# Reshaping a nanobody against a Cryosericum ferredoxin domain

Target, a (2Fe-2S) ferredoxin domain-containing protein from Cryosericum: MKSLYICMGSACHLKSAQSILDVFRRKIQEHQLEDVVELKGSFCLGMCAEAVPVKVNDTIVHGITVENASEMFDREVMPLIRGA

Starting nanobody: QVQLQESGGGLVQAGGSLRLSCAASGRPFRIDNMGWFRKAPGKEREFVAAIDLDIDHPYYADSVKGRFAFSRDNAKNTVYLQMNSLKPEDTAVYYCVAIAEELDYSGRLQLYIYWGQGTQVTVSS

The two are predicted to dock like this:
């Protein structure tokens, strides 16, 4: 079971984080990954950016926004869920 | 909603120890994380330590790693921060914080950050 974290930050990204969580929850259901990965919120390392940091176990994925969340899941997040 | 109540702050000499406690109450769908931030005068609020409650996994800011230890009481929504080898630089107001999931009217999960009132920790040289 891998952990997929969406970074909440210091609250400035909460609305974006919620939208990205919704996209990721739908993607997990579509790919039947409910037994492979657990999606949750987390506190970040204090990096403040326009994009929302996401982490798969110990690997951080940068550059995720509401607009690109579906594409970034397929291209950047899914390989980390499936990897090794 | 979630309410957070801190305790355990105070005055301590450098090199000493304190244990902070935070009790969570309320009825969220679930609490994903509980932890601590701190605010020192002239500095921005910074992350200290938290625990992923789903897998019971603590994580720490680099500045406190090895000196602070996080724990929880499984029978209670209470977390503890054991602060050892305290330095004057650790002087701050320490805030308990939680990330909780709650259902809205449409059945969609929303993420909320809840903050406690803060407890003063003062480390004298």
């Amino acid at each position: 079971m891998k952990s997929l974290y969406i970074c909440m930050g210091s609250a400035c990204h909460l609305k974006s984080a919620q939208s990205i969580l919704d996209v990721f929850r739908r993607k997990i259901q579509e790919h039947q990954l409910e037994d492979v990965v657990e999606l949750k919120g987390s506190f970040c390392l204090g990096m403040c950016a326009e994009a929302v940091p996401v982490k798969v176990n110990d690997t951080i994925v940068h550059g995720i926004t509401v607009e690109n969340a579906s594409e970034m899941f397929d291209r950047e997040v899914m390989p980390l869920i499936r990897g090794a | 909603q979630v309410q957070l109540q801190e305790s355990g702050g105070g005055l301590v000499q450098a090199g000493g120890s304190l244990r902070l406690s935070c009790a969570a109450s309320g009825r969220p769908f679930r609490i994903d994380n509980m932890g601590w931030f701190r605010k020192a005068p002239g500095k921005e609020r910074e992350f200290v330590a938290a625990i992923d409650l789903d897998i019971d996994h603590p994580y720490y800011a680099d500045s406190v790693k090895g000196r602070f230890a996080f724990s929880r009481d499984n029978a209670k929504n209470t977390v503890y921060l054991q602060m050892n080898s305290l330095k004057p630089e650790d002087t701050a107001v320490y805030y308990c914080v939680a990330i909780a999931e709650e259902l809205d009217y449409s059945g969609r999960l929303q993420l909320y950050i809840y903050w406690g009132q803060g407890t003063q920790v003062t480390v004298s040289s």

Residues are numbered sequentially along each chain, without an antibody numbering scheme. All structures and effects on binding are computed, not measured.

The target site comprises a strand carrying E38 and K40, the adjoining stretch from G41 to G46, the region around Y5 and M8, and a helical face bearing Q18, L21, D22 and R25. The nanobody surrounds target F43 with N33, F37, F47, A50, V97 and I99, while its CDR3 reaches across M8 to the helix. Each design is built on, and compared with, the best so far, called the reference.

## 1. D54E/V97I/L109Y/L111V

D54E/V97I/L109Y/L111V may render the binder less potent than the reference. In the starting model, D54 pairs with target K40, V97 meets target F43, and L111 covers target M8 and L21. The variant has no reliable placement, so the responsible replacement cannot be identified.

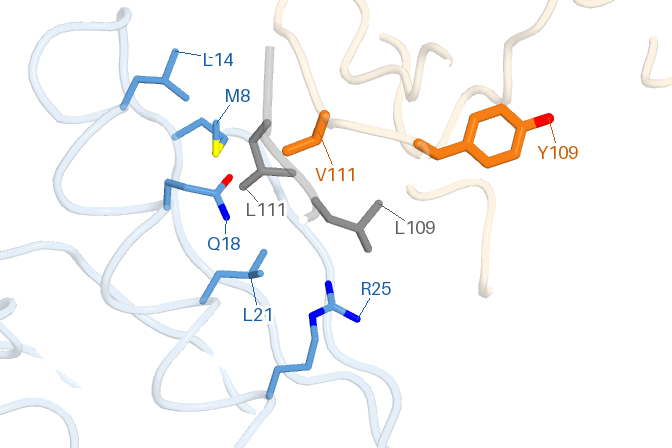
L111V and L109Y overlaid on the earlier pose near target M8, Q18, L21 and R25, with old side chains gray, new ones orange and target residues blue. In every panel, a dashed line is a polar contact in that particular model; the text follows the consensus of the predictions, so the two can differ.

## 2. I99V

The I99V change seems to do nothing to predicted binding. Valine in this CDR3 position loses target S42 but still touches M8, G41 and F43, apparently enough to compensate for being a carbon shorter. The reference keeps isoleucine.

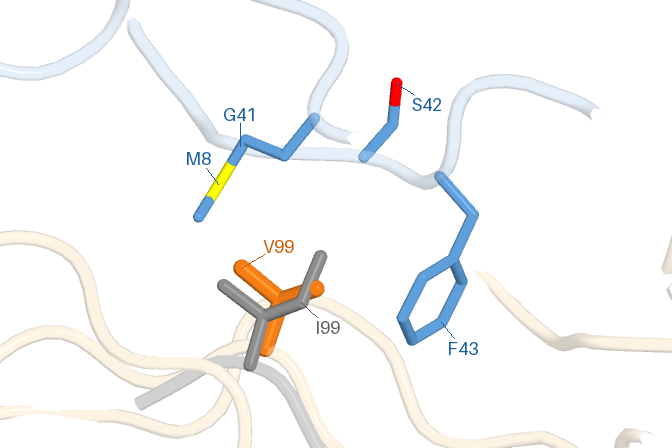
I99V beside target M8, G41, S42 and F43.

## 3. V97D/R108K/Q110R/L111G

Where V97D/R108K/Q110R/L111G is made, predicted affinity falls sharply. The model cannot settle on a binding mode. Plausibly, aspartate is costly against the ring of target F43, and glycine leaves target M8 and L21 uncovered, but neither replacement is tested alone.

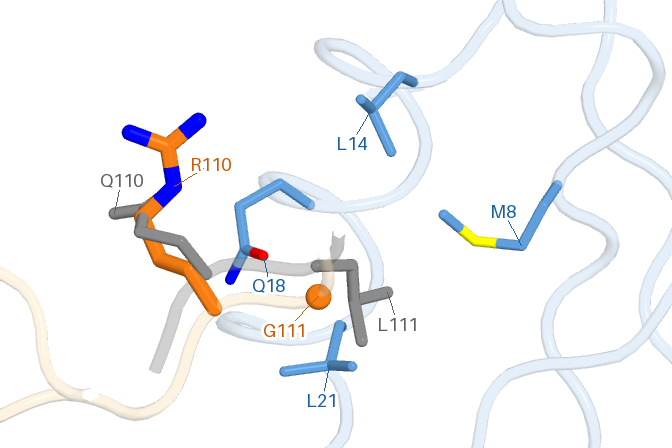
L111G and Q110R overlaid on the earlier pose near target M8, Q18 and L21.

## 4. Q110L/I113Y

Q110L/I113Y may leave the binder about as potent as the reference. In CDR3, L110 rests against target Q18, while Y113 extends beyond target M8 to G9 and F43 and hydrogen-bonds to the M8 and G9 backbone. These extra contacts bring no evident benefit, and the pair is dropped.

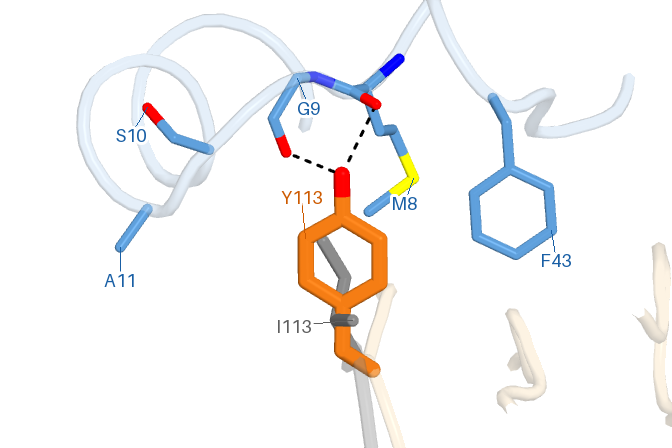
I113Y beside target M8, G9 and F43.

## 5. A50P/D52S/I99D/E101Y

The A50P/D52S/I99D/E101Y change seems to hurt predicted binding, and the resulting pose is uncertain. Serine cannot reproduce the salt bridge from D52 to target K40, and D99 brings charge where isoleucine lay against target M8 and F43. Either could contribute, as could proline's backbone restriction.

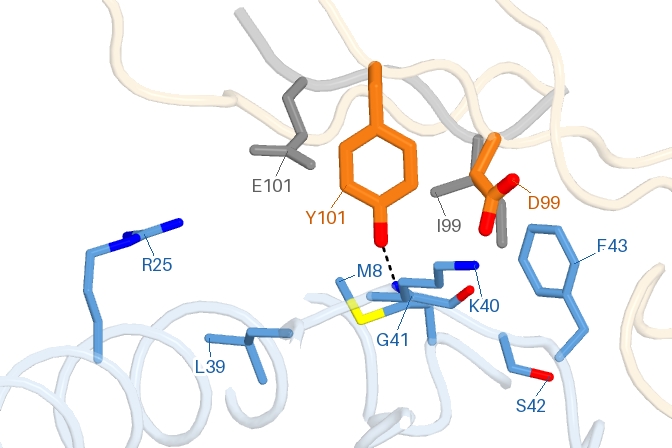
I99D and E101Y with target M8, R25 and L39 through F43.

## 6. D32E/D52G/V97I/L111F

With D32E/D52G/V97I/L111F, modelled affinity slips. Glycine removes the CDR2 carboxylate that engaged target Y5 and K40, while the other replacements add bulk. Without a dependable pose, their effects cannot be separated.

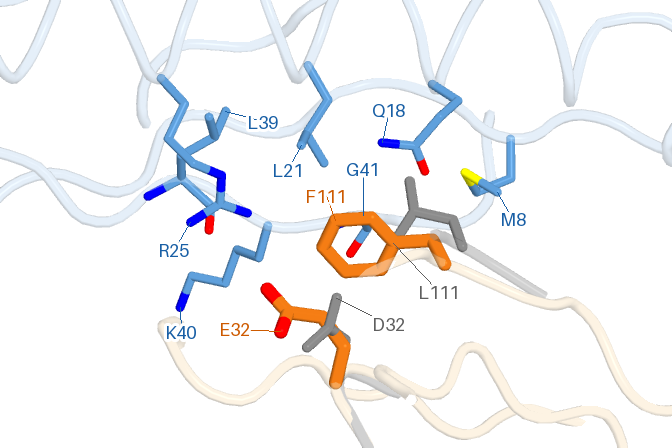
L111F and D32E overlaid on the earlier pose near target M8, L21, K40 and G41.

## 7. R30H/I55N

R30H/I55N may leave binding potency much as it is. H30 in CDR1 gives up the salt bridge to target E38, and N55 loses the faint contacts of isoleucine. Binder D52 also loses its bridge to target K40, while Q110 gains a hydrogen bond to target R25. These salt bridges appear dispensable here, but the reference stands.

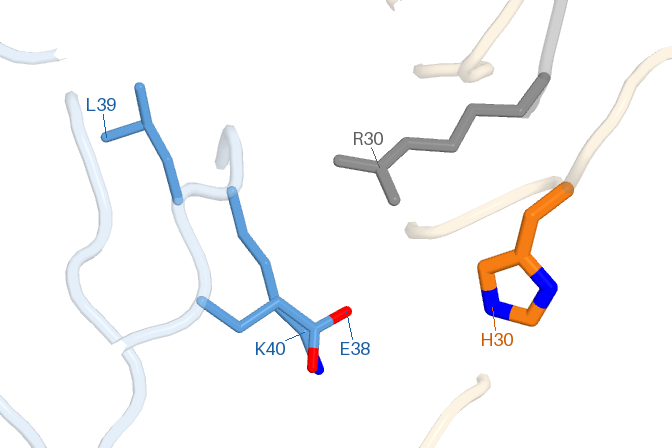
R30H near target E38, L39 and K40.

## 8. N33Y/D54R

The N33Y/D54R change seems to weaken predicted binding, leaving no trustworthy pose. Tyrosine may crowd the spot where N33 bonded to the backbone of target G41, and arginine would bring positive charge toward target K40, formerly the partner of D54.

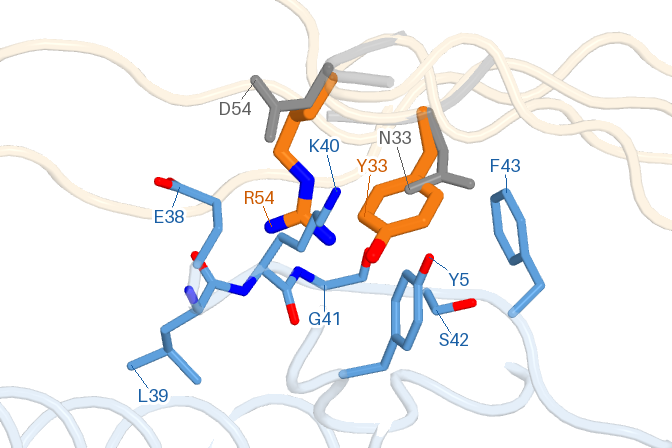
N33Y and D54R overlaid on the earlier pose near target E38, K40, G41 and F43.

## 9. I55P

Where I55P is made, predicted affinity climbs. Like isoleucine, proline only grazes target S3 and K40, so direct contact does not explain the gain. It may instead reshape or stiffen CDR2. Nearby, binder D32 settles against target K40 and G41, N33 shifts toward target S42, and D52 loses its hydrogen bond to target Y5. This becomes the reference.

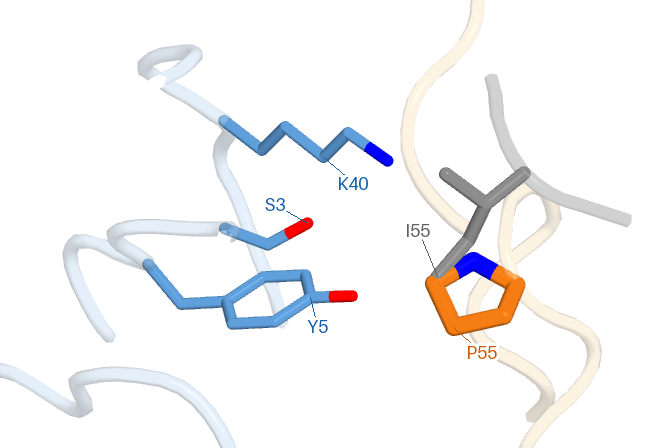
I55P near target S3, Y5 and K40.

## 10. F29R/N33E

F29R/N33E may make the binder more potent than the reference. Position 29 has no persistent target contact before or after. E33 keeps the hydrogen bond to target S42 and adds packing and a backbone hydrogen bond at F43, plausibly thanks to its longer reach. Binder D52 also regains its bonds to target Y5 and K40. The contacts point to E33, though it is not isolated, and both CDR1 replacements carry forward.

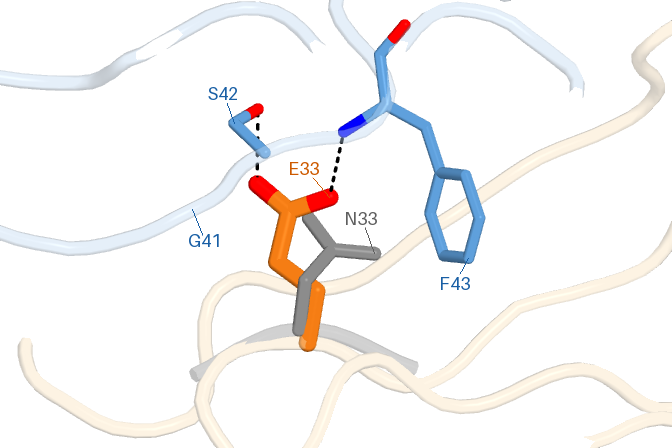
N33E beside target G41, S42 and F43.

## 11. R30K/A98L/L111I

The R30K/A98L/L111I change seems to make no difference to predicted binding. Lysine preserves the salt bridge to target E38, L98 remains peripheral to target F43, and I111 still covers target M8 and L21. The chemistry at the interface is largely conserved, and the reference stays.

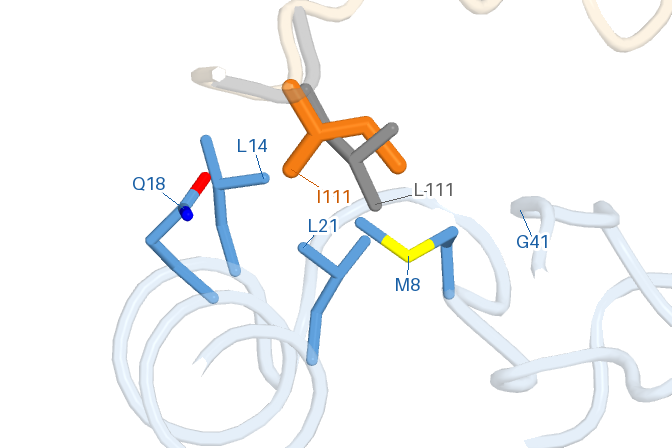
L111I beside target M8, Q18 and L21.

## 12. Y59K

With Y59K, computed affinity drops steeply. The CDR2 tyrosine lay against target C44 and L45 and hydrogen-bonded to S42 and the C44 backbone. Lysine still bonds to S42 and finds the F43 backbone, but the packing is gone. Framework F37 and F47 also lose contact with target G46 and L45, respectively. This single replacement suggests that hydrogen bonds cannot substitute for the ring's broad surface.

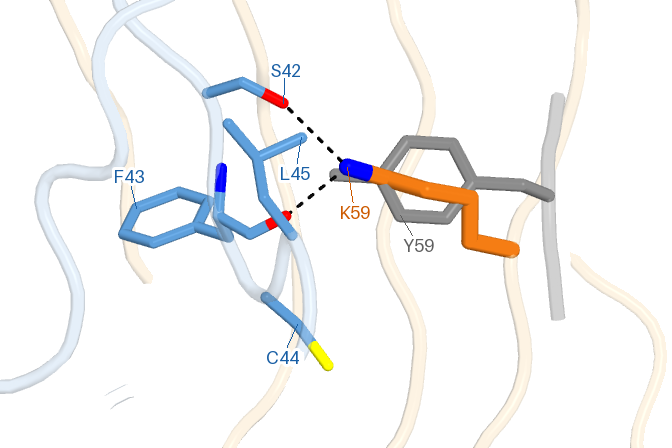
Y59K beside target S42, F43, C44 and L45.

## 13. D56G

D56G may leave the binder as potent as the reference. Neither residue at this CDR2 position makes lasting contact with the target, which fits the neutral result. The reference retains aspartate.

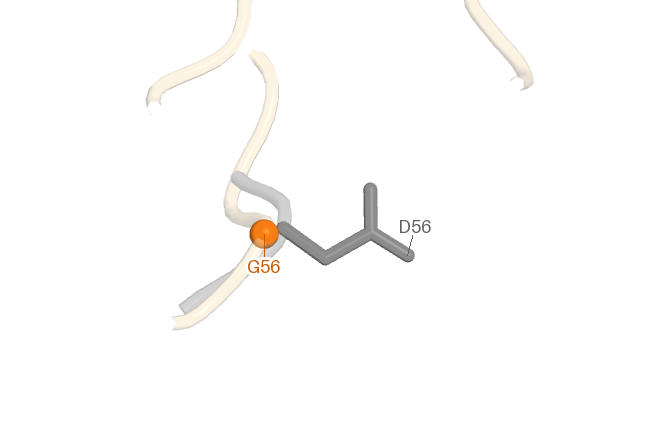
D56G, with no target residue close enough to be drawn.

## 14. R30G/Y59G/L111M/I113L

The R30G/Y59G/L111M/I113L change seems to hurt predicted binding badly. G30 loses target E38, and G59 merely brushes target L45. M111 maintains the packing on target M8 and L21, though L113 loses M8. Given design 12, removal of the tyrosine is the likeliest cause, but the others may contribute.

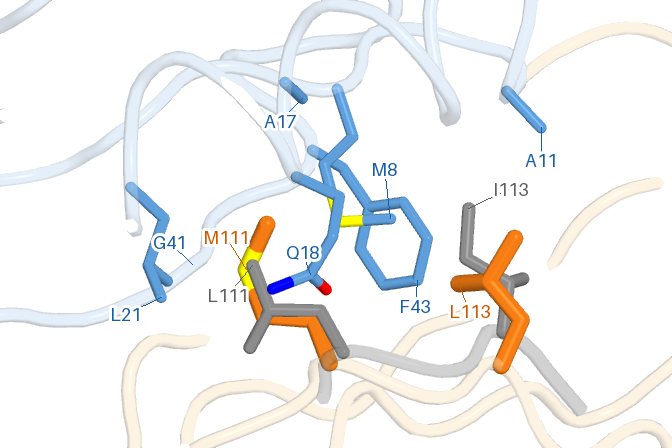
L111M and I113L near target M8, A11, L21 and F43.

## 15. D56G/Q110Y/L111F

Where D56G/Q110Y/L111F is made, predicted affinity rises. Y110 lies against target Q18. F111 keeps leucine's contacts with target M8, L21 and the Q18 backbone, and also reaches I6, A17, K40 and G41, apparently filling the space between helix and strands more completely.

D56G alone was neutral, so the CDR3 pair probably supplies the gain. L111F also appeared in design 6, suggesting that its value depends on the accompanying residues. All three replacements enter the reference.

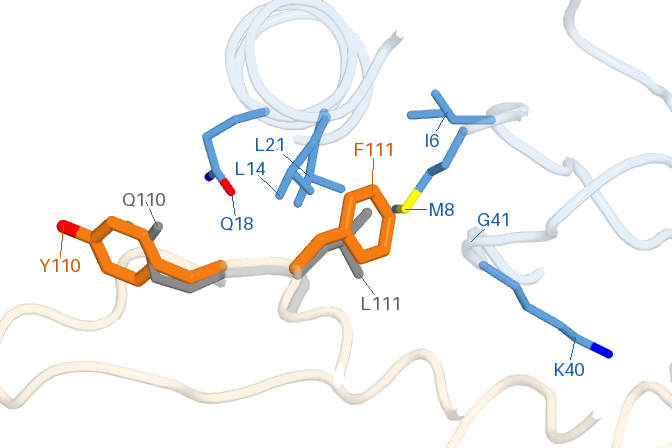
L111F and Q110Y near target I6, M8, Q18, L21, K40 and G41.

## 16. I31L/M34V/P55T/Y112A

I31L/M34V/P55T/Y112A may render the binder more potent still. Positions 31, 34 and 112 have no persistent target contacts, and T55, like proline, only skims the target near K40. The effect is presumably indirect: binder D52 and D54 both gain salt bridges to target K40, and D54 no longer sits close to the like-charged target E38. Proline is evidently not essential at 55. All four replacements are kept.

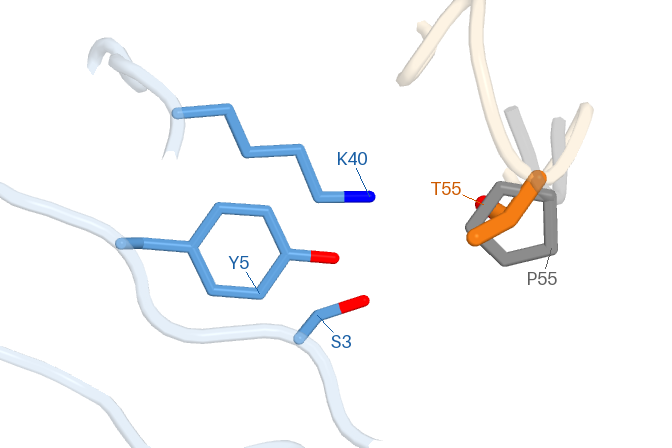
P55T near target S3, Y5 and K40.

## 17. E33N/Y110Q/F111L

The E33N/Y110Q/F111L change seems to weaken predicted binding greatly. It restores three starting residues. N33 trades hydrogen bonds to target S42 and F43 for one to the G41 backbone, and L111 loses target I6, A17, K40 and G41. Binder Y59 also loses its bonds to target S42 and C44. A new hydrogen bond from Q110 to target Q18 does not compensate. This supports the three outgoing residues as a set, without ranking them.

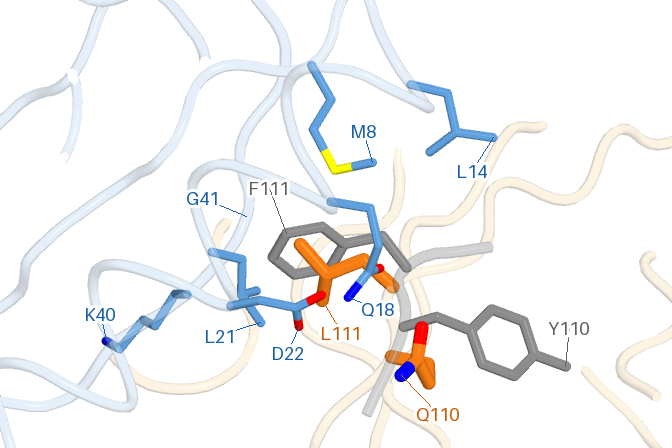
F111L and Y110Q near target M8, Q18, L21, K40 and G41.

## What the target wants from a binder

Design 16 is the best overall, with a confidently modelled interface and far better predicted binding than the start. It carries F29R/I31L/N33E/M34V/I55T/D56G/Q110Y/L111F/Y112A.

Final nanobody: QVQLQESGGGLVQAGGSLRLSCAASGRPRRLDEVGWFRKAPGKEREFVAAIDLDTGHPYYADSVKGRFAFSRDNAKNTVYLQMNSLKPEDTAVYYCVAIAEELDYSGRLYFAIYWGQGTQVTVSS

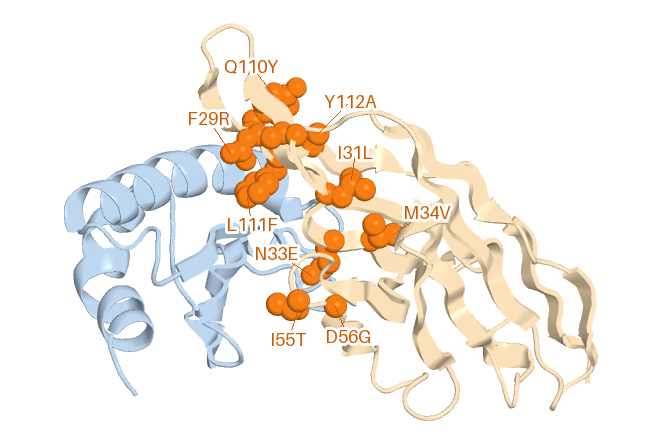
The final complex, with the target pale blue, the binder pale orange and side chains that differ from the start as orange spheres.

The predictions favor a nonpolar cradle for target F43, formed by binder F37, F47, V97 and I99, with valine tolerated at 99. Beside it, they favor tyrosine at 59, the most clearly supported side chain, covering target C44 and L45, and glutamate at 33, bonding to target S42 and the F43 backbone.

Toward the helix, the preferred combination is Y110 with F111, whose ring fits between target M8, L21 and the strands. Binder L109 and I113 extend this hydrophobic surface. Acidic residues at 52 and 54 suit target K40. Binder R30 and R108 pair with target E38 and D22, although the former bridge appears expendable.

The predictions argue against losing the ring at 59. More tentatively, since these replacements came in groups, they disfavor charge at 97 or 99, removal of the carboxylate at 52, very small residues at 111, and tyrosine at 33 with arginine at 54. Extra contacts do not guarantee a predicted gain, while loop positions with little direct contact, such as 55, can still matter.